# Trial by Trial: A Nanobody Against a Carrier Domain

The target is a carrier domain-containing protein from Chloroflexota, with this sequence: METITKNVQNLIAEALQVTIDEIPPNLAFGGIKQWDSMGHMGILLLLEERFGVPIDADVIATLTSIPAICTYLAEQEPVFSEKTGS

The starting binder is a nanobody, numbered sequentially from its first residue: QVQLQESGGGLVQAGGSLRLSCAASGNIQTPDEMGWYRQAPGKEREFVASIKLDGSTSYADSVKGRFTISRDNAKNTVYLQMNSLKPEDTAVYYCAVIYSEGGTPGGFRAYWGQGTQVTVSS

The two are predicted to dock like this:
């Protein structure tokens, strides 16, 4: 429930103004009609606002699927296990 | 260097109408998609409407039946006809323009306008 995948699915549903049922966890650009070029920019606007993801040519070209977005966001998170392991 | 010129915003009473325009210049290519986002005070920017080069359109549920998007490809201009306006439509409206660079995902360039204020009084 608090997985990054779930958060990204919810964000995309909000950006594209569709129900979460239309956003499977492996959805990619073009996988539904609303995730076209304009919808992609809407997703990136929310990623910038909520997670500080810069909108540049590399991000536009690479963050084109839920797995890709999740991988990117996971790289920005602190390593939680460092607090408990030594 | 693409430039976007937005116009048509302003103050209007609830139930009234406004027509927004956004003209794209600085690129000889016709935009592949044009559209509008809006941002109300204290809220995140949200999709309103878009229109593709082939004429297909998309609308947010909150504006369906009230707003109509159209484009004039000779002028590289997109229009948003806003009818039956409600106070909830009060926002800064941003033009968005997309030029495709190929068939690959993310192979496009996007440009945003500076925004035009629409205020709907009750």

Everything here is computed, not measured: the structures are modelled, and the outcomes are predictions of binding drawn from a model's own score for the interface.

1. Q: Identify the impact of G35S, P105L and G106S, made together in the starting design, on the binding strength of this binder.

A: Predicted binding strength decreases by a large margin, so the starting design remains the best design so far. Gly35, in CDR1, only grazes the target's Met38. In CDR3, Pro105 rests against the target's Phe29 and Thr64, while Gly106 lightly touches Ile60, Ala61 and Thr64. With the replacements, the model finds no placement it trusts, so the new contacts cannot be read. All three add bulk or change shape in or near the contact surface, which may disturb the fit, but the trial cannot say which one matters.

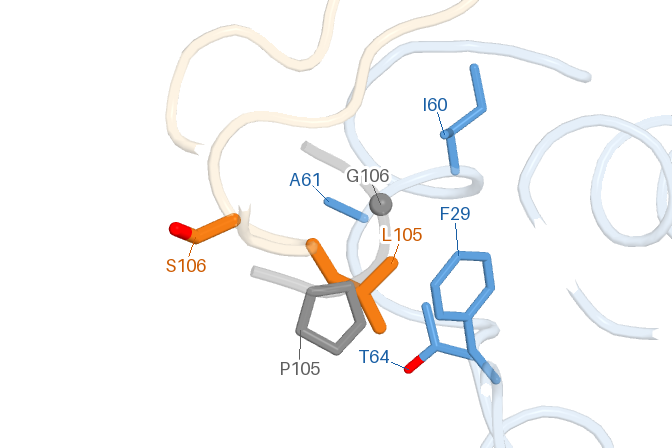
Close-up of P105L and G106S near the target's Phe29, Ile60, Ala61 and Thr64, with the old side chains in gray, the new ones in orange and the target's residues in blue. Throughout, dashed lines are the polar contacts of just the one model drawn; the description keeps to bonds found in a majority of the models.

2. Q: Does the K52R variant bind the target more tightly than the best design so far does?

A: Yes, more tightly, according to the prediction, and K52R is carried forward. Residue 52 is in CDR2, where Lys52 forms a salt bridge with the target's Asp36. Arg52 keeps that salt bridge. Both side chains are positively charged, so charge alone does not explain the gain. A likely reason is that arginine's broader charged group can make more hydrogen bonds than lysine's single amine.

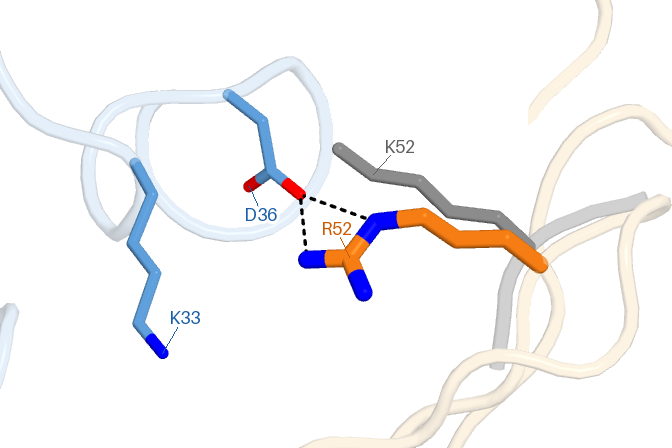
Close-up of K52R beside the target's Lys33 and Asp36.

3. Q: Which direction does binding move with M34H, I98H and F108I together?

A: Sharply downward, the model predicts, and the K52R design stays the best design so far. Met34, in CDR1, just reaches the target's Met38. In CDR3, Ile98 packs against Ser37, and Phe108 covers Phe29, Ser37, His40, Met41 and Ile60. The variant has no reliable modelled pose. Two of the replacements put a polar ring where a greasy side chain was, and the third shrinks the large aromatic Phe108. Either change could weaken a nonpolar contact, and the trial does not separate them.

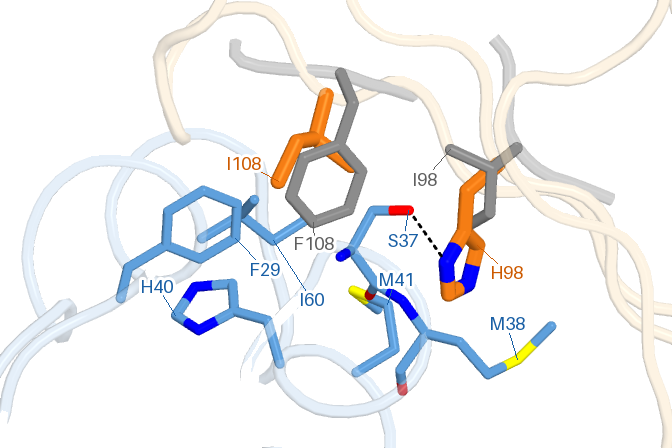
Close-up of I98H and F108I near the target's Phe29, Ser37, Met38, His40, Met41 and Ile60.

4. Q: Does the binder bind the target better with E33M, F108E and A110K together?

A: No, much worse by prediction, and the best design so far is unchanged. Glu33, in CDR1, packs on the target's Met38 but sits close to Asp36, which has the same negative charge. In CDR3, Phe108 fills its largely nonpolar site, and Ala110 lies against Met41. The model cannot settle the variant on the target. Charged side chains at 108 and 110 probably suit these surfaces poorly. Any benefit from removing Glu33's charge cannot be seen in this combination.

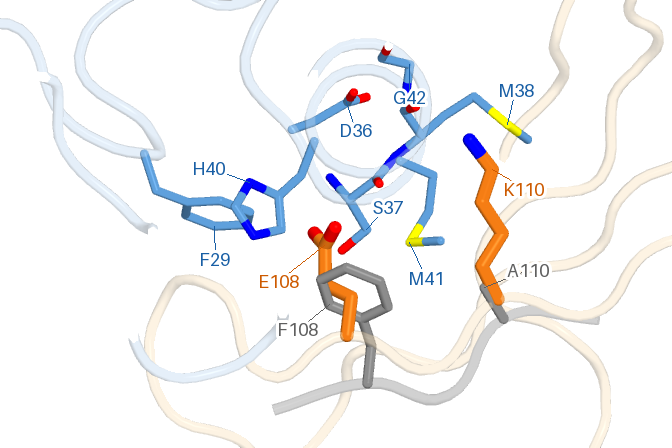
Close-up of F108E and A110K, laid onto the earlier design's pose, near the target's Phe29, Asp36, Ser37, Met38, His40, Met41 and Gly42.

5. Q: Identify the impact of P105L on the binding strength of this binder.

A: Predicted binding strength decreases, plainly but not drastically, and the best design so far keeps its proline. Pro105, in CDR3, packs on the target's Phe29 and Thr64. Leu105 is also nonpolar, yet it holds no lasting contact with the target. Greasiness alone is therefore not enough here. Proline's rigidity may help hold this part of the loop in place, which a flexible leucine would not do. This replacement was also part of the first trial, and here it is unfavorable by itself.

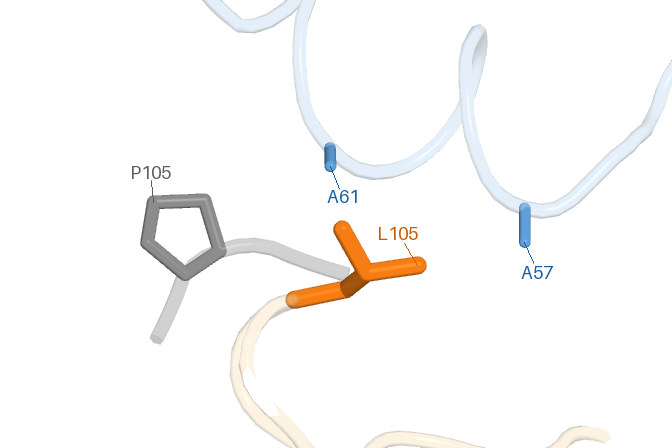
Close-up of P105L, with the old binder laid onto the new pose, near the target's Ala57 and Ala61.

6. Q: Does the S50D variant bind the target more tightly than the best design so far does?

A: No, far less tightly, the model predicts, and Ser50 stays. This CDR2 residue is small and uncharged, and it packs on the target's Met38. With Asp50, no dependable pose emerges, so its contacts are unknown. The likely trouble is a negative charge placed against a nonpolar methionine, in a region where the target already has the negative Asp36.

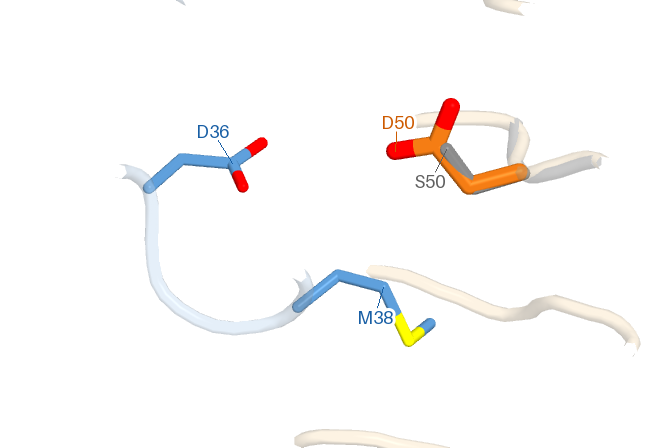
Close-up of S50D, laid onto the earlier design's pose, near the target's Asp36 and Met38.

7. Q: Which direction does binding move with S58N?

A: Upward, by prediction, and S58N joins K52R in the best design so far. Ser58, at the far end of CDR2, has no lasting contact with the target. Asn58 lightly touches the target's Lys33, Gln34 and Asp36. Nearby, the side chain of the binder's Arg52 gains a hydrogen bond to the backbone of Lys33, while the binder's Phe47 and Ala60 now pack on Gln17. Asparagine's longer, polar side chain plausibly reaches this polar patch better than serine's short one.

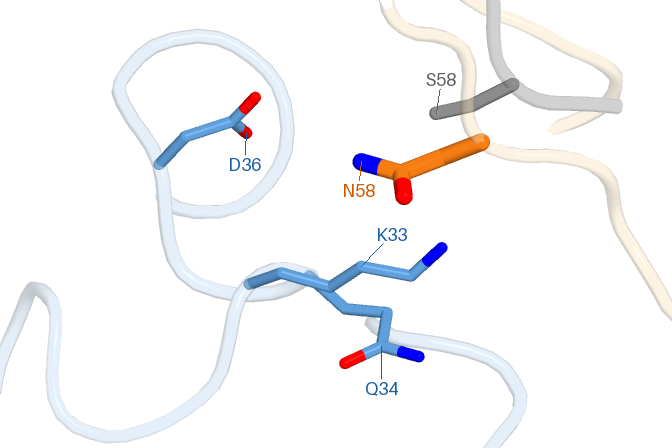
Close-up of S58N near the target's Lys33, Gln34 and Asp36.

8. Q: Does the binder bind the target better with G35Y?

A: No, far worse in the model's estimate, and the best design so far keeps Gly35. This CDR1 glycine has no side chain and only skims the target's Met38. Tyr35 brings a large aromatic ring, and the model loses confidence in where the binder sits. The simplest inference is that there is too little room here for so much bulk.

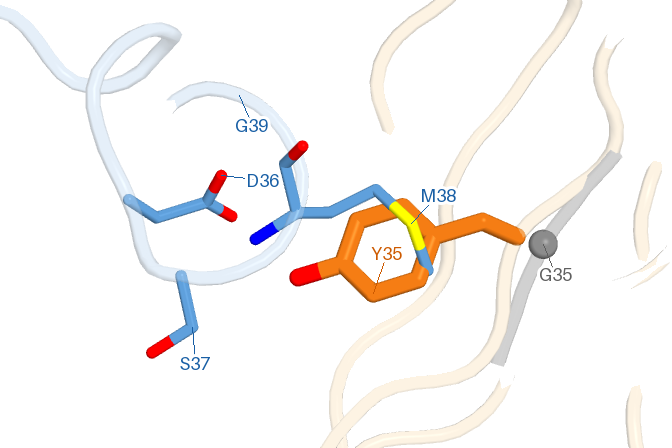
Close-up of G35Y, laid onto the earlier design's pose, near the target's Asp36, Ser37, Met38 and Gly39.

9. Q: Identify the impact of P105T, G106R and F108P together on the binding strength of this binder.

A: Predicted binding strength decreases heavily, and the best design so far stands. All three residues are in CDR3. Pro105 packs on the target's Phe29 and Thr64, Gly106 lightly meets Ile60 and Ala61, and Phe108 packs on Ser37, His40, Met41 and Ile60. The variant yields no trustworthy pose. The set removes an aromatic ring, adds a positive charge and moves a proline, all within four residues. Loss of the ring's nonpolar contact is a reasonable suspect, but no single replacement can be blamed.

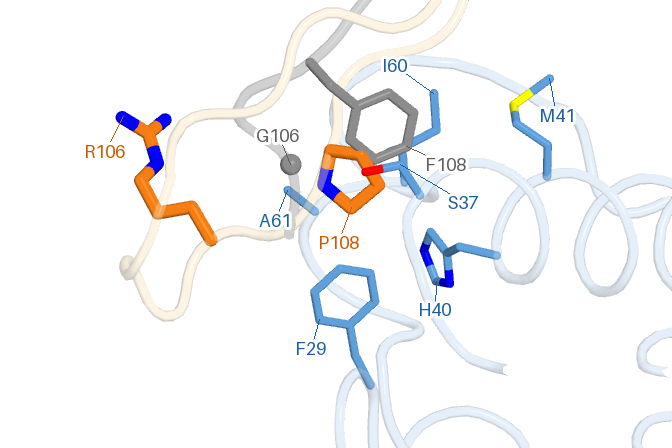
Close-up of G106R and F108P near the target's Phe29, Ser37, His40, Met41, Ile60 and Ala61.

10. Q: Does the I98G variant bind the target more tightly than the best design so far does?

A: No, far less tightly, it is predicted, and Ile98 is kept. In CDR3, Ile98 packs on the target's Ser37 and Met38. Glycine has no side chain to replace that contact, and the modelled complex is no longer reliable. The loss is probably one of nonpolar surface, perhaps with a looser loop as well. Here residue 98 changes alone, so the predicted drop belongs to it.

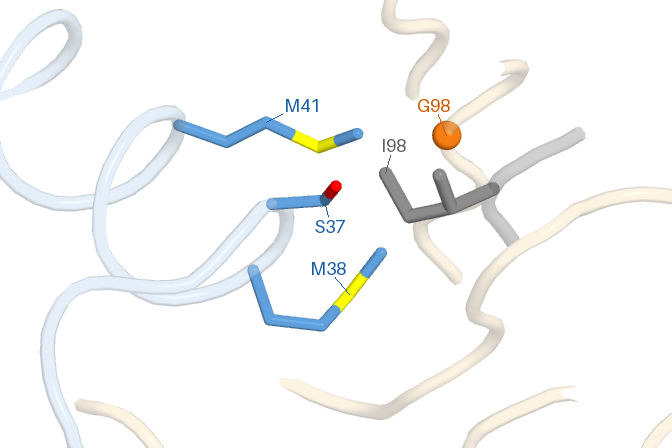
Close-up of I98G near the target's Ser37, Met38 and Met41.

11. Q: Which direction does binding move with A96F?

A: Steeply downward, by prediction, so the best design so far retains Ala96. This small CDR3 residue packs on the target's Met38. Phenylalanine is nonpolar too, so polarity is not the issue, yet the model cannot place the variant with confidence. Size is the likelier cause: the larger ring may not fit where alanine does.

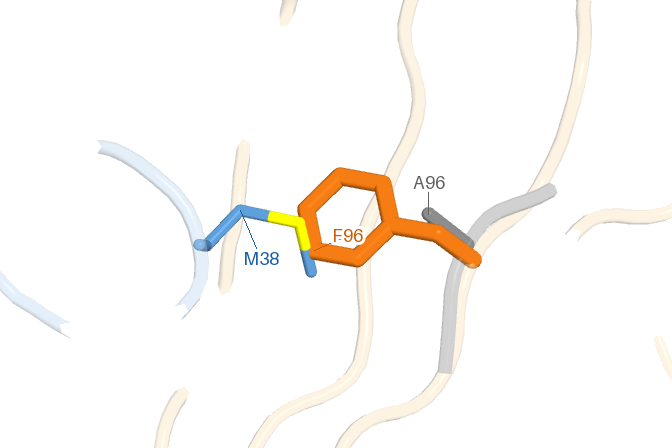
Close-up of A96F, laid onto the earlier design's pose, near the target's Met38.

12. Q: Does the binder bind the target better with Q29R, T30N and G106I together?

A: Yes, better, the model predicts, and all three replacements enter the best design so far. Residues 29 and 30, in CDR1, have no lasting contact with the target before or after. In CDR3, Gly106 only brushes Ile60 and Ala61, whereas Ile106 packs on the target's Phe29 and Thr64. The side chain of the binder's Asn58 also gains a hydrogen bond to the backbone of Lys33, while the binder's Tyr37 gives up its packing on Leu45. The added nonpolar contact at 106 is a plausible source of the gain, but the trial does not isolate it.

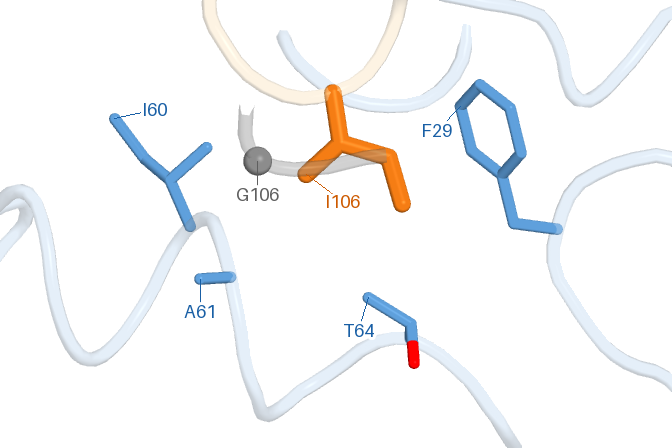
Close-up of G106I near the target's Phe29, Ile60, Ala61 and Thr64.

13. Q: Identify the impact of R109N on the binding strength of this binder.

A: Predicted binding strength is essentially unaffected, and the best design so far keeps Arg109. Although this residue is in CDR3, between two that touch the target, neither Arg109 nor Asn109 makes a lasting contact. Exchanging a charged side chain for a shorter neutral one probably matters little because the side chain is not part of the interface.

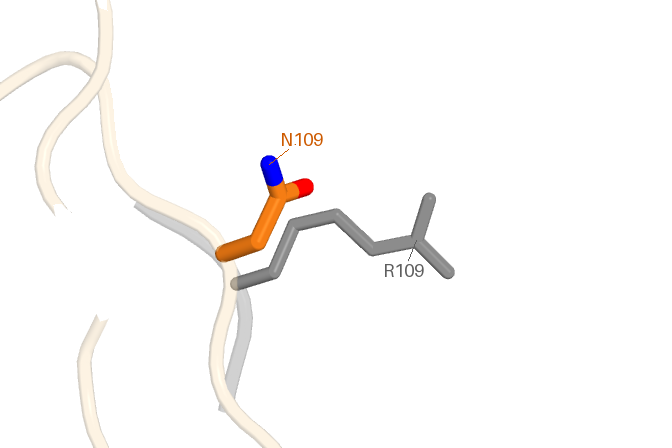
Close-up of R109N, where no target residue is close enough to be drawn.

14. Q: Does the variant with R52Y, S100Y and F108I bind the target more tightly than the best design so far does?

A: No, far less tightly, in the model's prediction, and the best design so far is retained. In CDR2, Arg52 forms a salt bridge with the target's Asp36 and a side-chain hydrogen bond to the backbone of Lys33. In CDR3, Ser100 lightly touches Ser37, and Phe108 packs on Ser37, His40, Met41 and Ile60. No pose of the variant can be trusted. Tyrosine lacks the positive charge that pairs with Asp36, which may contribute, but the three changes cannot be told apart.

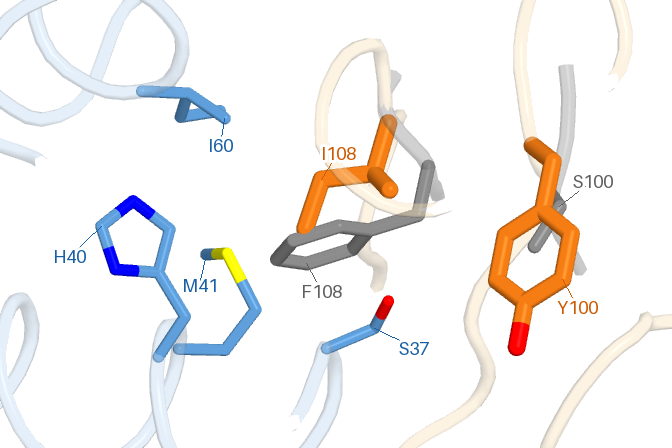
Close-up of S100Y and F108I near the target's Ser37, His40, Met41 and Ile60.

15. Q: Which direction does binding move with N58S?

A: Far downward, by prediction, and Asn58 stays in the best design so far. This replacement restores the starting residue at 58. Asn58 now hydrogen-bonds through its side chain to the backbone of the target's Lys33 and to Asp36, and it packs on Gln34. Ser58 keeps none of these contacts, and the binder's Ala60 also loses its packing on Gln17. Serine's side chain is polar but probably too short to replace asparagine's.

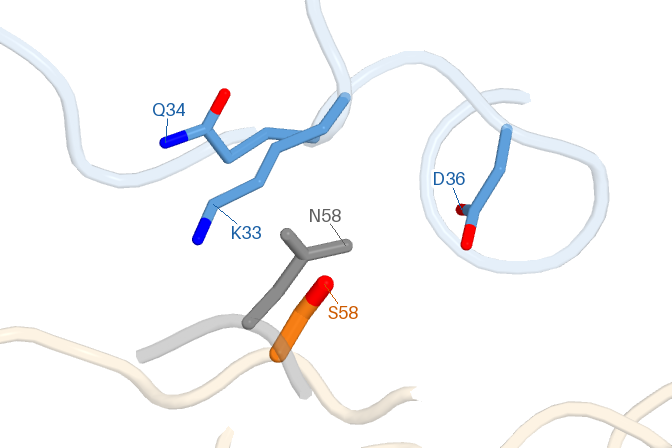
Close-up of N58S near the target's Lys33, Gln34 and Asp36.

16. Q: Does the binder bind the target better with N58H?

A: No, far worse, the prediction says, and the best design so far is unchanged. His58 only grazes the target's Asp36, losing asparagine's hydrogen bonds and its packing on Gln34. The binder's Glu33 gains hydrogen bonds and packing at Ser37, but Phe47 no longer packs on Met38. Histidine is polar, yet its bulkier ring seems unable to take over asparagine's contacts, and the gains at Glu33 do not make up for them.

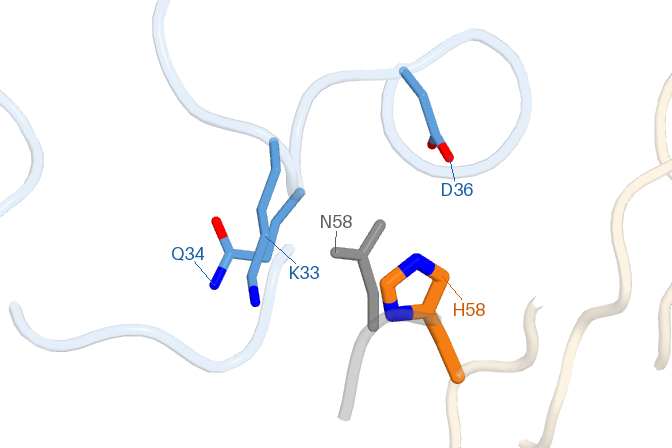
Close-up of N58H near the target's Lys33, Gln34 and Asp36.

17. Q: Identify the impact of N58K on the binding strength of this binder.

A: Predicted binding strength decreases greatly, and the best design so far keeps Asn58. Lys58 does form a salt bridge with the target's Asp36. However, asparagine's contacts with Lys33 and Gln34 are gone, as are the hydrogen bonds from the binder's Glu33 to the backbone of Met38 and from Arg52 to that of Lys33. Ala60 also leaves Gln17. One new charge pair apparently does not repay the loss of several coordinated contacts.

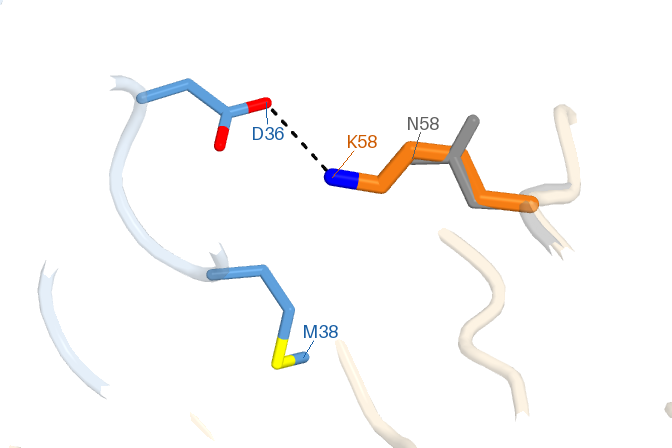
Close-up of N58K, with the old binder laid onto the new pose, near the target's Asp36 and Met38.

The overall best is the design from trial 12, which carries Q29R, T30N, K52R, S58N and G106I. It is predicted to bind far better than the starting design, though the model is only moderately confident in its interface: QVQLQESGGGLVQAGGSLRLSCAASGNIRNPDEMGWYRQAPGKEREFVASIRLDGSTNYADSVKGRFTISRDNAKNTVYLQMNSLKPEDTAVYYCAVIYSEGGTPIGFRAYWGQGTQVTVSS

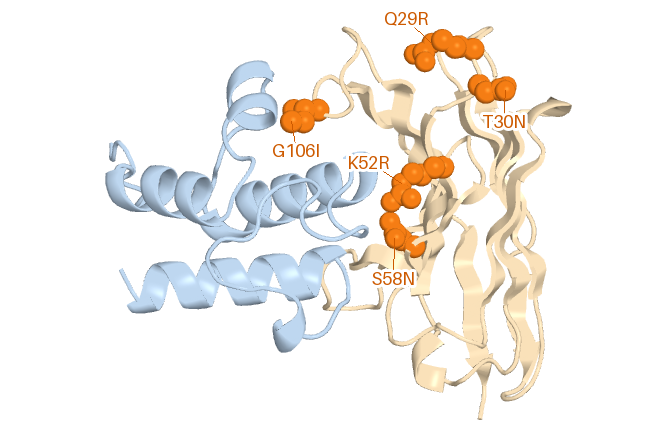
The whole final complex, with the target in pale blue, the binder in pale orange and the side chains that differ from the start shown as orange spheres.

**What this target wants from a binder**

The predictions favor a binder that meets two kinds of surface at once. Around the target's Lys33, Gln34 and Asp36, they favor polar side chains with the right reach. Arginine at 52 is preferred to lysine, although both pair with Asp36. At 58, asparagine is preferred to serine, histidine and lysine, so neither polarity nor a salt bridge is enough there without the wider set of contacts.

Around Met38, the predictions favor a close, mostly nonpolar fit. Isoleucine at 98 supplies needed bulk, while residues 35, 50 and 96 are best kept small: tyrosine at 35, aspartate at 50 and phenylalanine at 96 are each predicted to be very costly.

Along Phe29, Met41, Ile60 and Thr64, proline at 105 is preferred to leucine. Isoleucine at 106 looks helpful and phenylalanine at 108 looks important, but both were changed only alongside other residues, so these lessons are less certain. Residue 109 appears free to vary.

Several framework residues also touch the target, including Tyr37, Glu44, Phe47 and Trp112. None was replaced, so their importance remains untested. The safest course, on these predictions, is to preserve the packing around Met38, avoid adding charge or bulk there, and judge a new polar contact by whether its neighbors keep theirs.